# Side-chain substitutions in a minibinder against a viral hydrolase-like protein

The target was an S-adenosyl-L-methionine hydrolase-like protein from Eracentumvirus, possibly a single domain of it. Its site comprised a β-strand, nearby loops and the N-terminal segment.

Target sequence: MIAQTIKKAKYTVIASASRSNLTEAANIDRHIDAGFTLSALGYDRHVDVKGFYRETQADFASVELSRAIPVHTLNEVQQLATMYCGAFEQDCILAINNQTGDVWLVNLEGELFAKLGKWTLHTKKDASWNAYTYDGAFYYTAE

Starting minibinder, 77 residues: MTKEEKEKIVREIGKEYGVEPEEITDSYKVPEGNPDDLTLEFPNGIIVIFAADLDEEELKAIAREILENYAEQAKLL

In the starting model, the binder's second strand paired with target residues Trp119 to Thr123, while its second helix ran along the target's N-terminal segment. Every structure and binding outcome here came from computation, not experiment. Each design introduced substitutions into the running best, initially the starting binder, and was compared with it.

## Design 1: Ile49Leu + Ala51Leu

The Ile49Leu + Ala51Leu variant was predicted to bind far worse than the running best. Binder Ile49 had packed against target Thr120 and His122, and Ala51 against target Lys124. The variant could not be placed reliably, so its contacts were unknown. Altered shape on the strand or added bulk just beyond it may have disturbed the pairing.

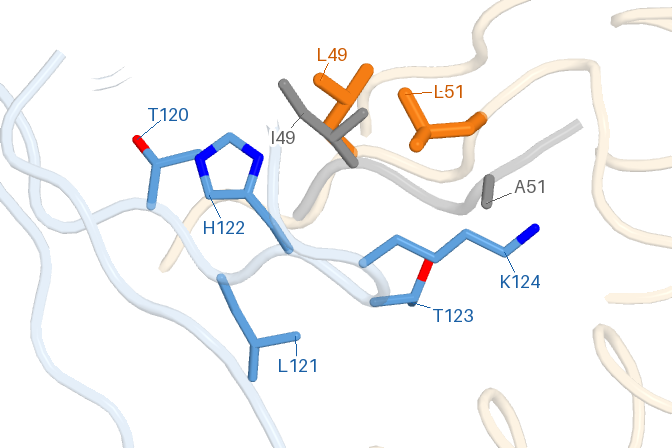
Ile49Leu + Ala51Leu beside target Thr120 to Lys124, with old side chains gray, new ones orange and target residues blue. The close-ups each come from a single predicted structure, whose polar contacts are dashed; the text goes by what most predictions agree on, which may be fewer bonds.

## Design 2: Val30Glu + Asn69Tyr

Introduced into the binder, Val30Glu + Asn69Tyr severely compromised predicted affinity. Binder Val30 had rested against target Glu143, and Asn69 against target Ala3. No dependable complex emerged. Placing one carboxylate near another could have caused repulsion, and tyrosine may have been too large for its site.

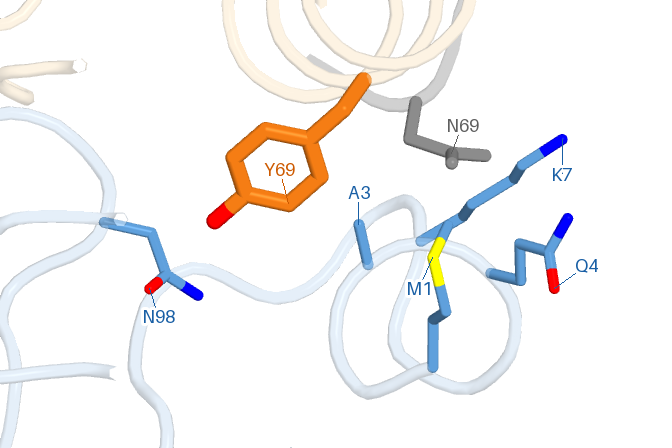
Asn69Tyr with target Met1, Ala3, Gln4, Lys7 and Asn98.

## Design 3: Val30Glu + Gln73Leu

For Val30Glu + Gln73Leu, the computed verdict was unfavorable. Binder Glu30 lost the contact with target Glu143. Leu73 still touched target Asn98, but its hydrocarbon side chain could not reproduce glutamine's hydrogen bonds to the backbone of target Ile6 and Lys7. Either loss could have mattered.

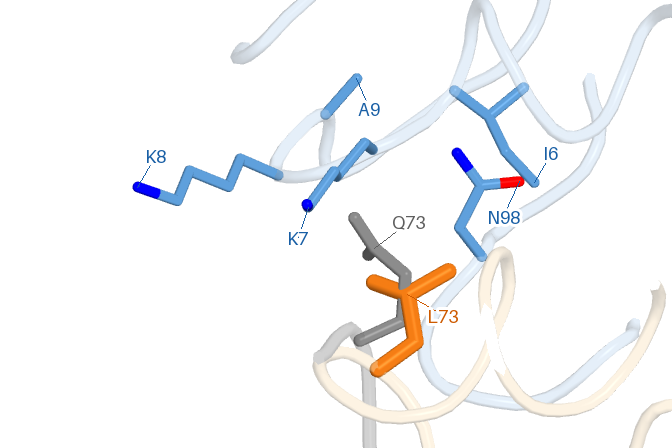
Gln73Leu with target Ile6 to Ala9 and Asn98.

## Design 4: Glu32Gln + Gln73Asn

Against the running best, Glu32Gln + Gln73Asn won on predicted affinity and was carried forward. Binder Gln32 hydrogen-bonded to target Ser128, whereas glutamate had made no lasting contact. Asn73, an amide one carbon shorter than glutamine, bonded to the backbone of target Ile6 and Ala9. Binder Tyr28 also gained a hydrogen bond to the backbone of target Glu143. The credit could not be divided between the substitutions.

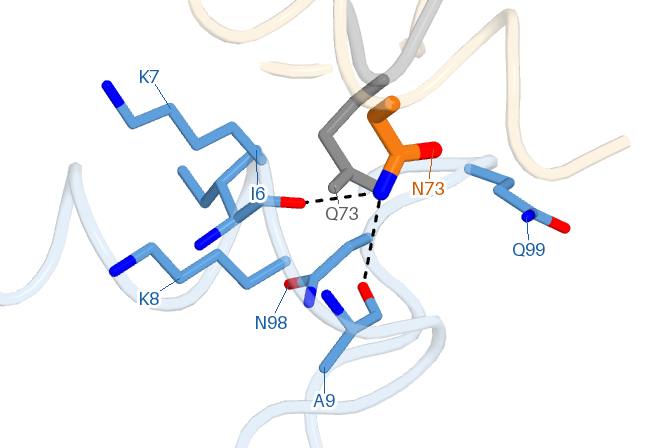
Gln73Asn with target Ile6 to Ala9, Asn98 and Gln99.

## Design 5: Ile47Thr + Ile49Thr

With Ile47Thr + Ile49Thr, predicted affinity fell steeply, and no reliable binding mode was found. The binder's isoleucines had covered target Lys118, Thr120 and His122 along the paired strands. Threonine is also β-branched but is smaller and polar, suggesting that branching alone could not replace their hydrophobic surface.

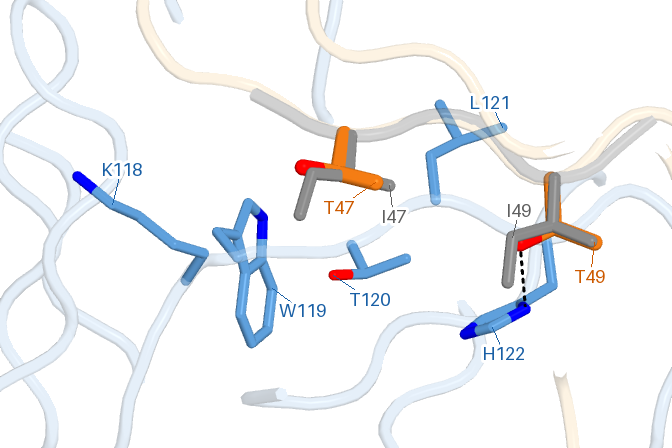
Ile47Thr + Ile49Thr with target Lys118 to His122.

## Design 6: Gln32Gly + Leu54Met

The binder bearing Gln32Gly + Leu54Met was predicted to hold the target far less well than the running best. Glycine removed the side chain that had bonded to target Ser128, and flexible methionine replaced a leucine lying against target Thr123. Without a trustworthy model of the complex, the cause remained open.

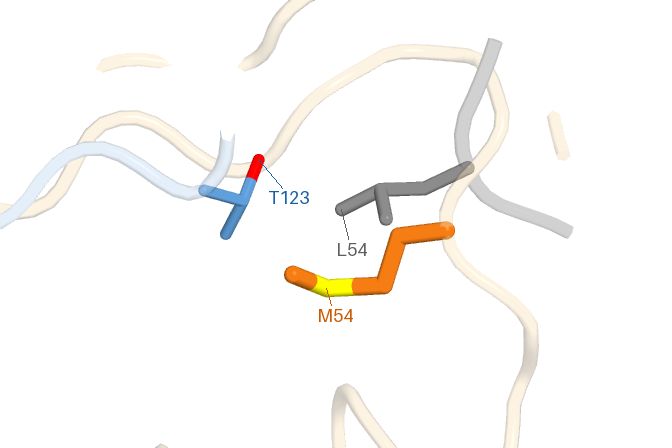
Leu54Met with target Thr123.

## Design 7: Asn69Lys + Leu76Met

The Asn69Lys + Leu76Met variant was judged far worse in computed binding. Binder Asn69 had bonded to the backbone of target Ala3 and touched target Lys7; Lys69 lay against target Met1 and Gln4 instead. Met76 lost leucine's packing on target Lys8 and Ala9. The binder shifted, breaking the backbone bonds from its Asn44 to target Thr100 and Gly101. Added positive charge may have suited this lysine-rich segment poorly.

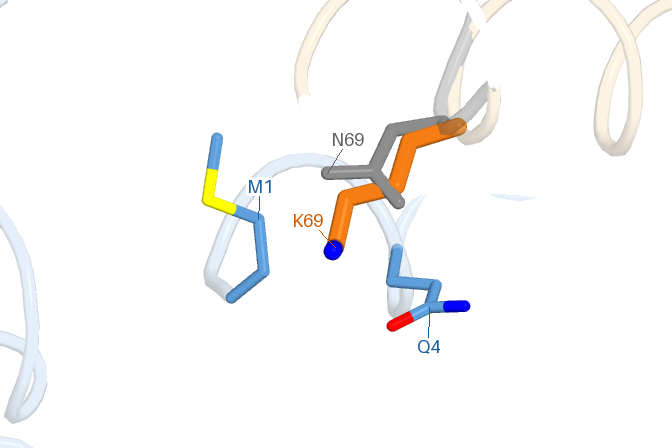
Asn69Lys with target Met1 and Gln4, the earlier binder superimposed on the new pose.

## Design 8: Asn44His + Glu72Ser

Introducing Asn44His + Glu72Ser greatly reduced predicted affinity and left the binder's placement uncertain. Binder Asn44 had made backbone bonds with target Thr100 and Gly101, and Glu72 had touched target Lys7. Asparagine accommodates unusual turn conformations, so histidine may have distorted the loop, while serine removed both reach and negative charge.

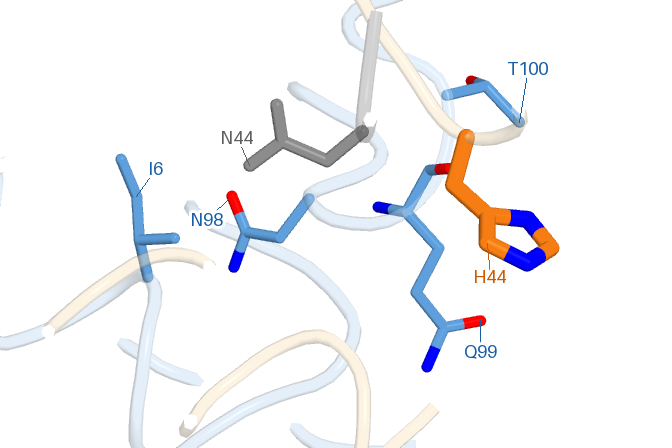
Asn44His with target Ile6 and Asn98 to Thr100, the variant superimposed on the earlier design's pose.

## Design 9: Thr25Arg + Ile46Gln

The computed verdict on Thr25Arg + Ile46Gln was strongly unfavorable. Binder position 25 made no persistent target contact with either side chain. Ile46 had packed against target Ile6, but Gln46 only grazed target Gly101, Trp119 and Leu121. A polar amide was plausibly a poor match for this greasy patch, although an indirect effect of arginine could not be excluded.

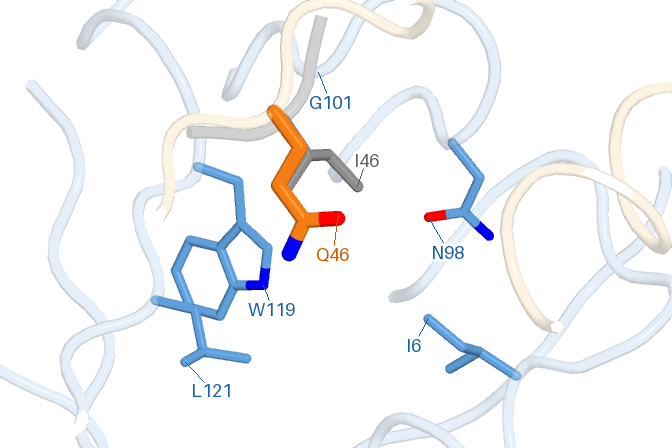
Ile46Gln with target Ile6, Asn98, Gly101, Trp119 and Leu121.

## Design 10: Ile62Ala + Asn73Leu

Against the running best, Ile62Ala + Asn73Leu lost heavily on predicted affinity. Binder Ala62 scarcely reached target Thr123 and Phe138, against which isoleucine had packed. Leu73 touched target Ile6 but gave up asparagine's hydrogen bonds, and binder Asn44 lost its backbone pairing. New packing elsewhere apparently did not compensate.

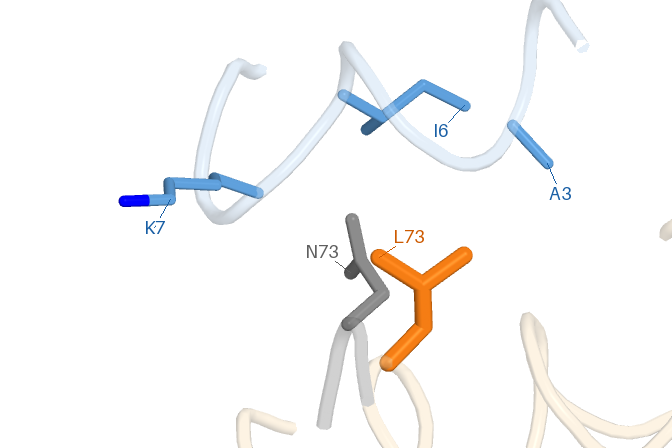
Asn73Leu with target Ala3, Ile6 and Lys7, the earlier binder superimposed on the new pose.

## Design 11: Glu65Pro + Asn73Ile

With Glu65Pro + Asn73Ile, predicted affinity dropped sharply. Binder Pro65 packed against target Met1 and Gln4, where glutamate had only brushed target Ala3 and Phe138. However, proline lacks a backbone NH and may have strained the helix. Ile73 traded hydrogen bonds for packing on target Ile6 and Asn98, much as leucine had.

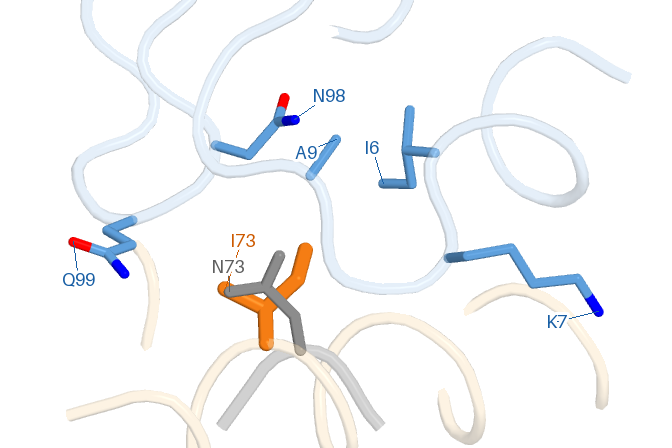
Asn73Ile with target Ile6, Lys7, Ala9, Asn98 and Gln99.

## Design 12: Lys6Arg + Ile46Leu

The binder bearing Lys6Arg + Ile46Leu was predicted to grip the target better than the running best, and replaced it. Binder position 6 made no stable target contact before or after. Leu46 packed against target Trp119 instead of target Ile6, and binder Asn73 gained a bond to the backbone of target Lys8. Moving the branch outward while staying hydrophobic may have improved the fit, though leucine was not tested alone.

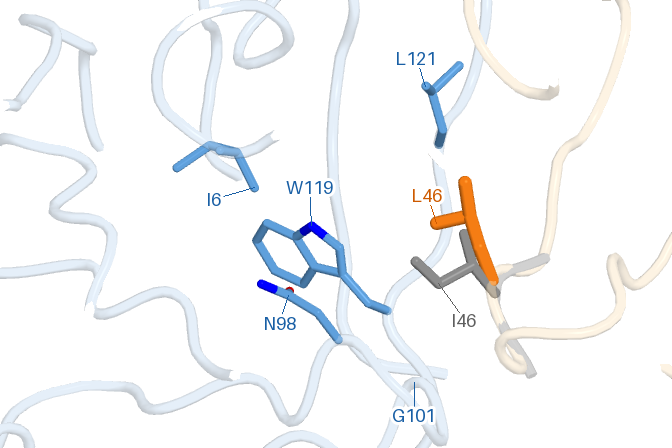
Ile46Leu with target Ile6, Asn98, Gly101, Trp119 and Leu121.

## Design 13: Ile47Trp + Ile62Pro

The Ile47Trp + Ile62Pro variant was computed to bind much worse. Binder Trp47 kept the strand contacts and also reached target Glu143, but binder Tyr28 and Val30 lost their hold on that residue, suggesting displacement by the indole. Pro62 retained isoleucine's contact with target Phe138 and added target Thr123, yet risked disrupting the helix.

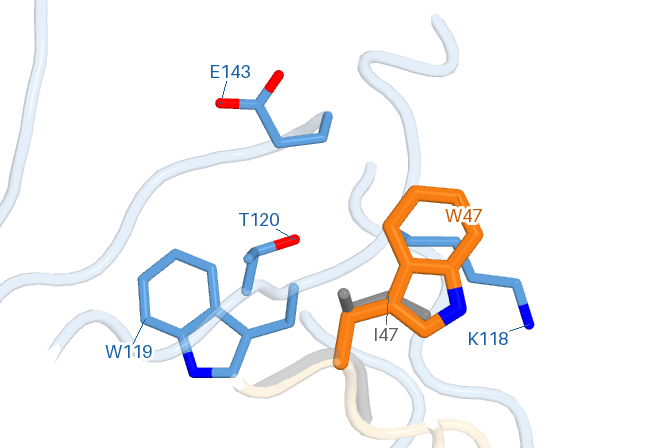
Ile47Trp with target Lys118 to Thr120 and Glu143.

## Design 14: Gln32Glu + Asn73Gln

Introduced together, Gln32Glu + Asn73Gln, which restored the starting residues, greatly weakened predicted affinity. Binder position 32 lost a faint contact with target Asp126. Gln73 merely packed on target Lys8, whereas asparagine had bonded to the backbone of target Lys8 and Ala9, and the binder shifted. The longer amide may have fitted less well, or Glu32 may have been repelled by the aspartate.

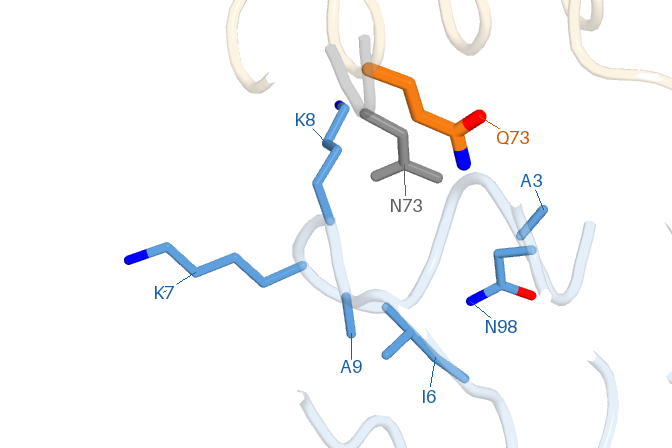
Asn73Gln with target Ala3, Ile6 to Ala9 and Asn98.

## Design 15: Ile49His + Asn69Trp

For Ile49His + Asn69Trp, the computed verdict was highly unfavorable. Binder His49 preserved the backbone pairing but lost the packing on target Thr120. Trp69 lay against target Ala3 and Asn98, forfeiting asparagine's bond to the backbone of target Lys7. Intact strand pairing thus seemed insufficient when side chains fitted poorly.

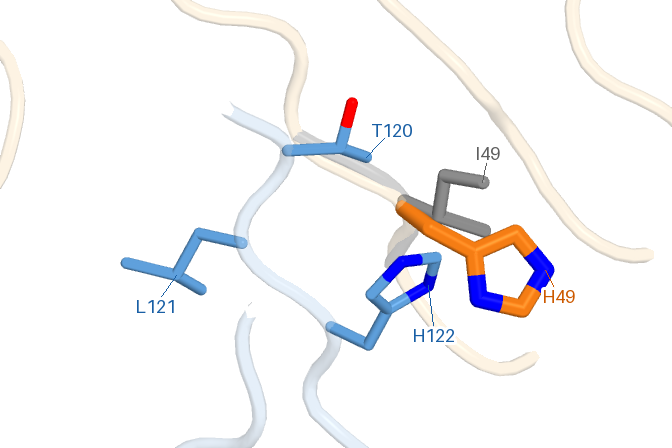
Ile49His with target Thr120 to His122.

## Design 16: Leu54Val + Leu77Asn

Against the running best, Leu54Val + Leu77Asn lost on predicted affinity. Binder Val54 still touched target Thr123, and Asn77 replaced packing on target Gln99 with a hydrogen bond. Binder Tyr28 lost its contacts, while binder Lys29 approached the like-charged target Lys118. The new bond apparently did not offset these changes and the reduced hydrophobic surface.

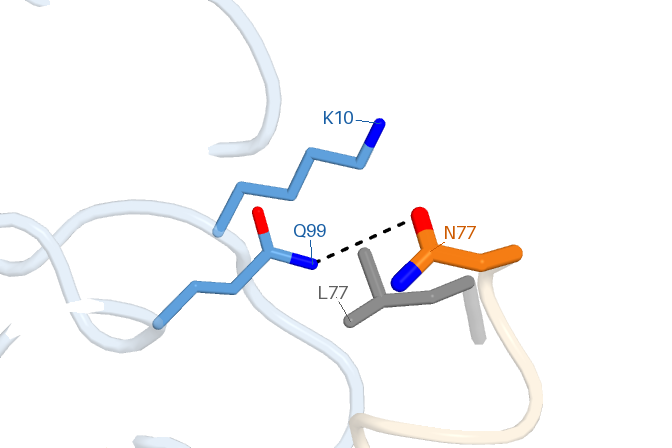
Leu77Asn with target Lys10 and Gln99.

## Design 17: Asn69Asp

With Asn69Asp alone, predicted affinity rose, and the substitution was retained. Binder Asp69 packed against target Met1 and Gln4, giving up the bond to the backbone of target Lys7. Binder Gly45 gained a backbone bond to target Lys118, and binder Glu65 and Ile66 met target Phe138 and Met1, respectively, although binder Glu68 lost its salt bridge to target Lys7.

A small acid may have suited the positively charged N-terminal segment, consistent with the poorer predictions for variants carrying lysine, tyrosine or tryptophan here. Asp69 formed no salt bridge, however, so its contacts explained the gain only partly.

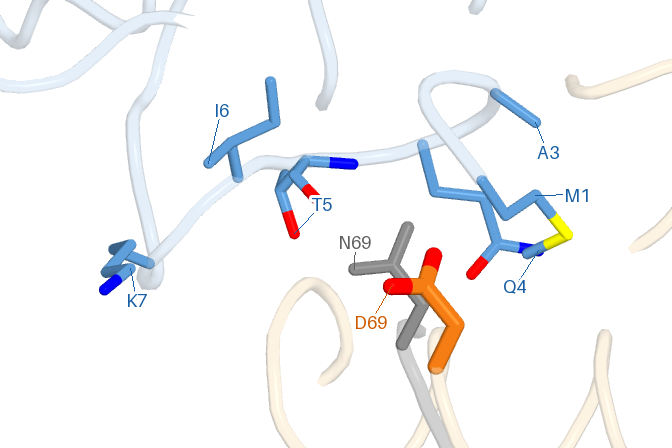
Asn69Asp with target Met1 and Ala3 to Lys7.

## Design 18: Gly45Gln

The binder bearing Gly45Gln was predicted to bind far more weakly than the running best. Binder Gly45 had bonded through its backbone to target Lys118; glutamine only skimmed target Lys118, Trp119 and Leu121. The binder shifted, losing its Tyr28 contacts and the salt bridge from its Glu41 to target Lys118. This position probably needed glycine's small size or conformational freedom.

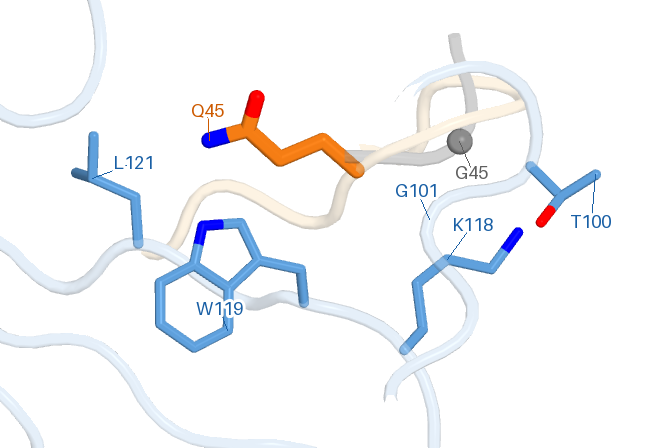
Gly45Gln with target Thr100, Gly101, Lys118, Trp119 and Leu121.

## What the predictions favored

The overall best was design 17, carrying Lys6Arg + Glu32Gln + Ile46Leu + Asn69Asp + Gln73Asn. Its interface was modelled with confidence, and it was predicted to bind far better than the starting binder.

Final sequence: MTKEEREKIVREIGKEYGVEPEEITDSYKVPQGNPDDLTLEFPNGLIVIFAADLDEEELKAIAREILEDYAENAKLL

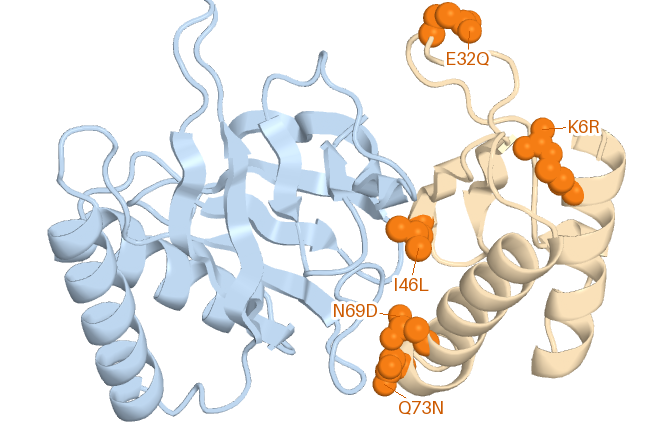
The final complex, with the target pale blue, the binder pale orange and side chains that differ from the start shown as orange spheres.

The predictions favored a hydrophobic binder strand paired with target Trp119 to Thr123: leucine at 46 against target Trp119, valine at 48 against target Leu121, and isoleucines at 47 and 49 over target Thr120. Asn44 and Gly45 led into this strand, with Ala51, Leu54 and Ile62 gathered around target Thr123 and Asp53 bridging to target Lys124. Beside the strand, binder Tyr28, Val30 and Glu41 engaged target Lys118 and Glu143. Tyr28's hydrogen bond, once formed, was lost in every poorer variant that could be placed.

Along the binder's helix, the predictions favored short polar residues, Asp69 and Asn73, followed by hydrophobic Leu77 against target Lys8, Ala9, Asn98 and Gln99. Support for Asn73 and Gln32 came only from paired substitutions, and neither was among the final model's contacts.

Changes to avoid, mostly inferred from such pairs, were polar or oversized residues on the strand, an acid at 30, bulk or positive charge at 69, hydrophobic residues at 73 and proline within the helix. The most direct warning from the predictions was against replacing the glycine at 45.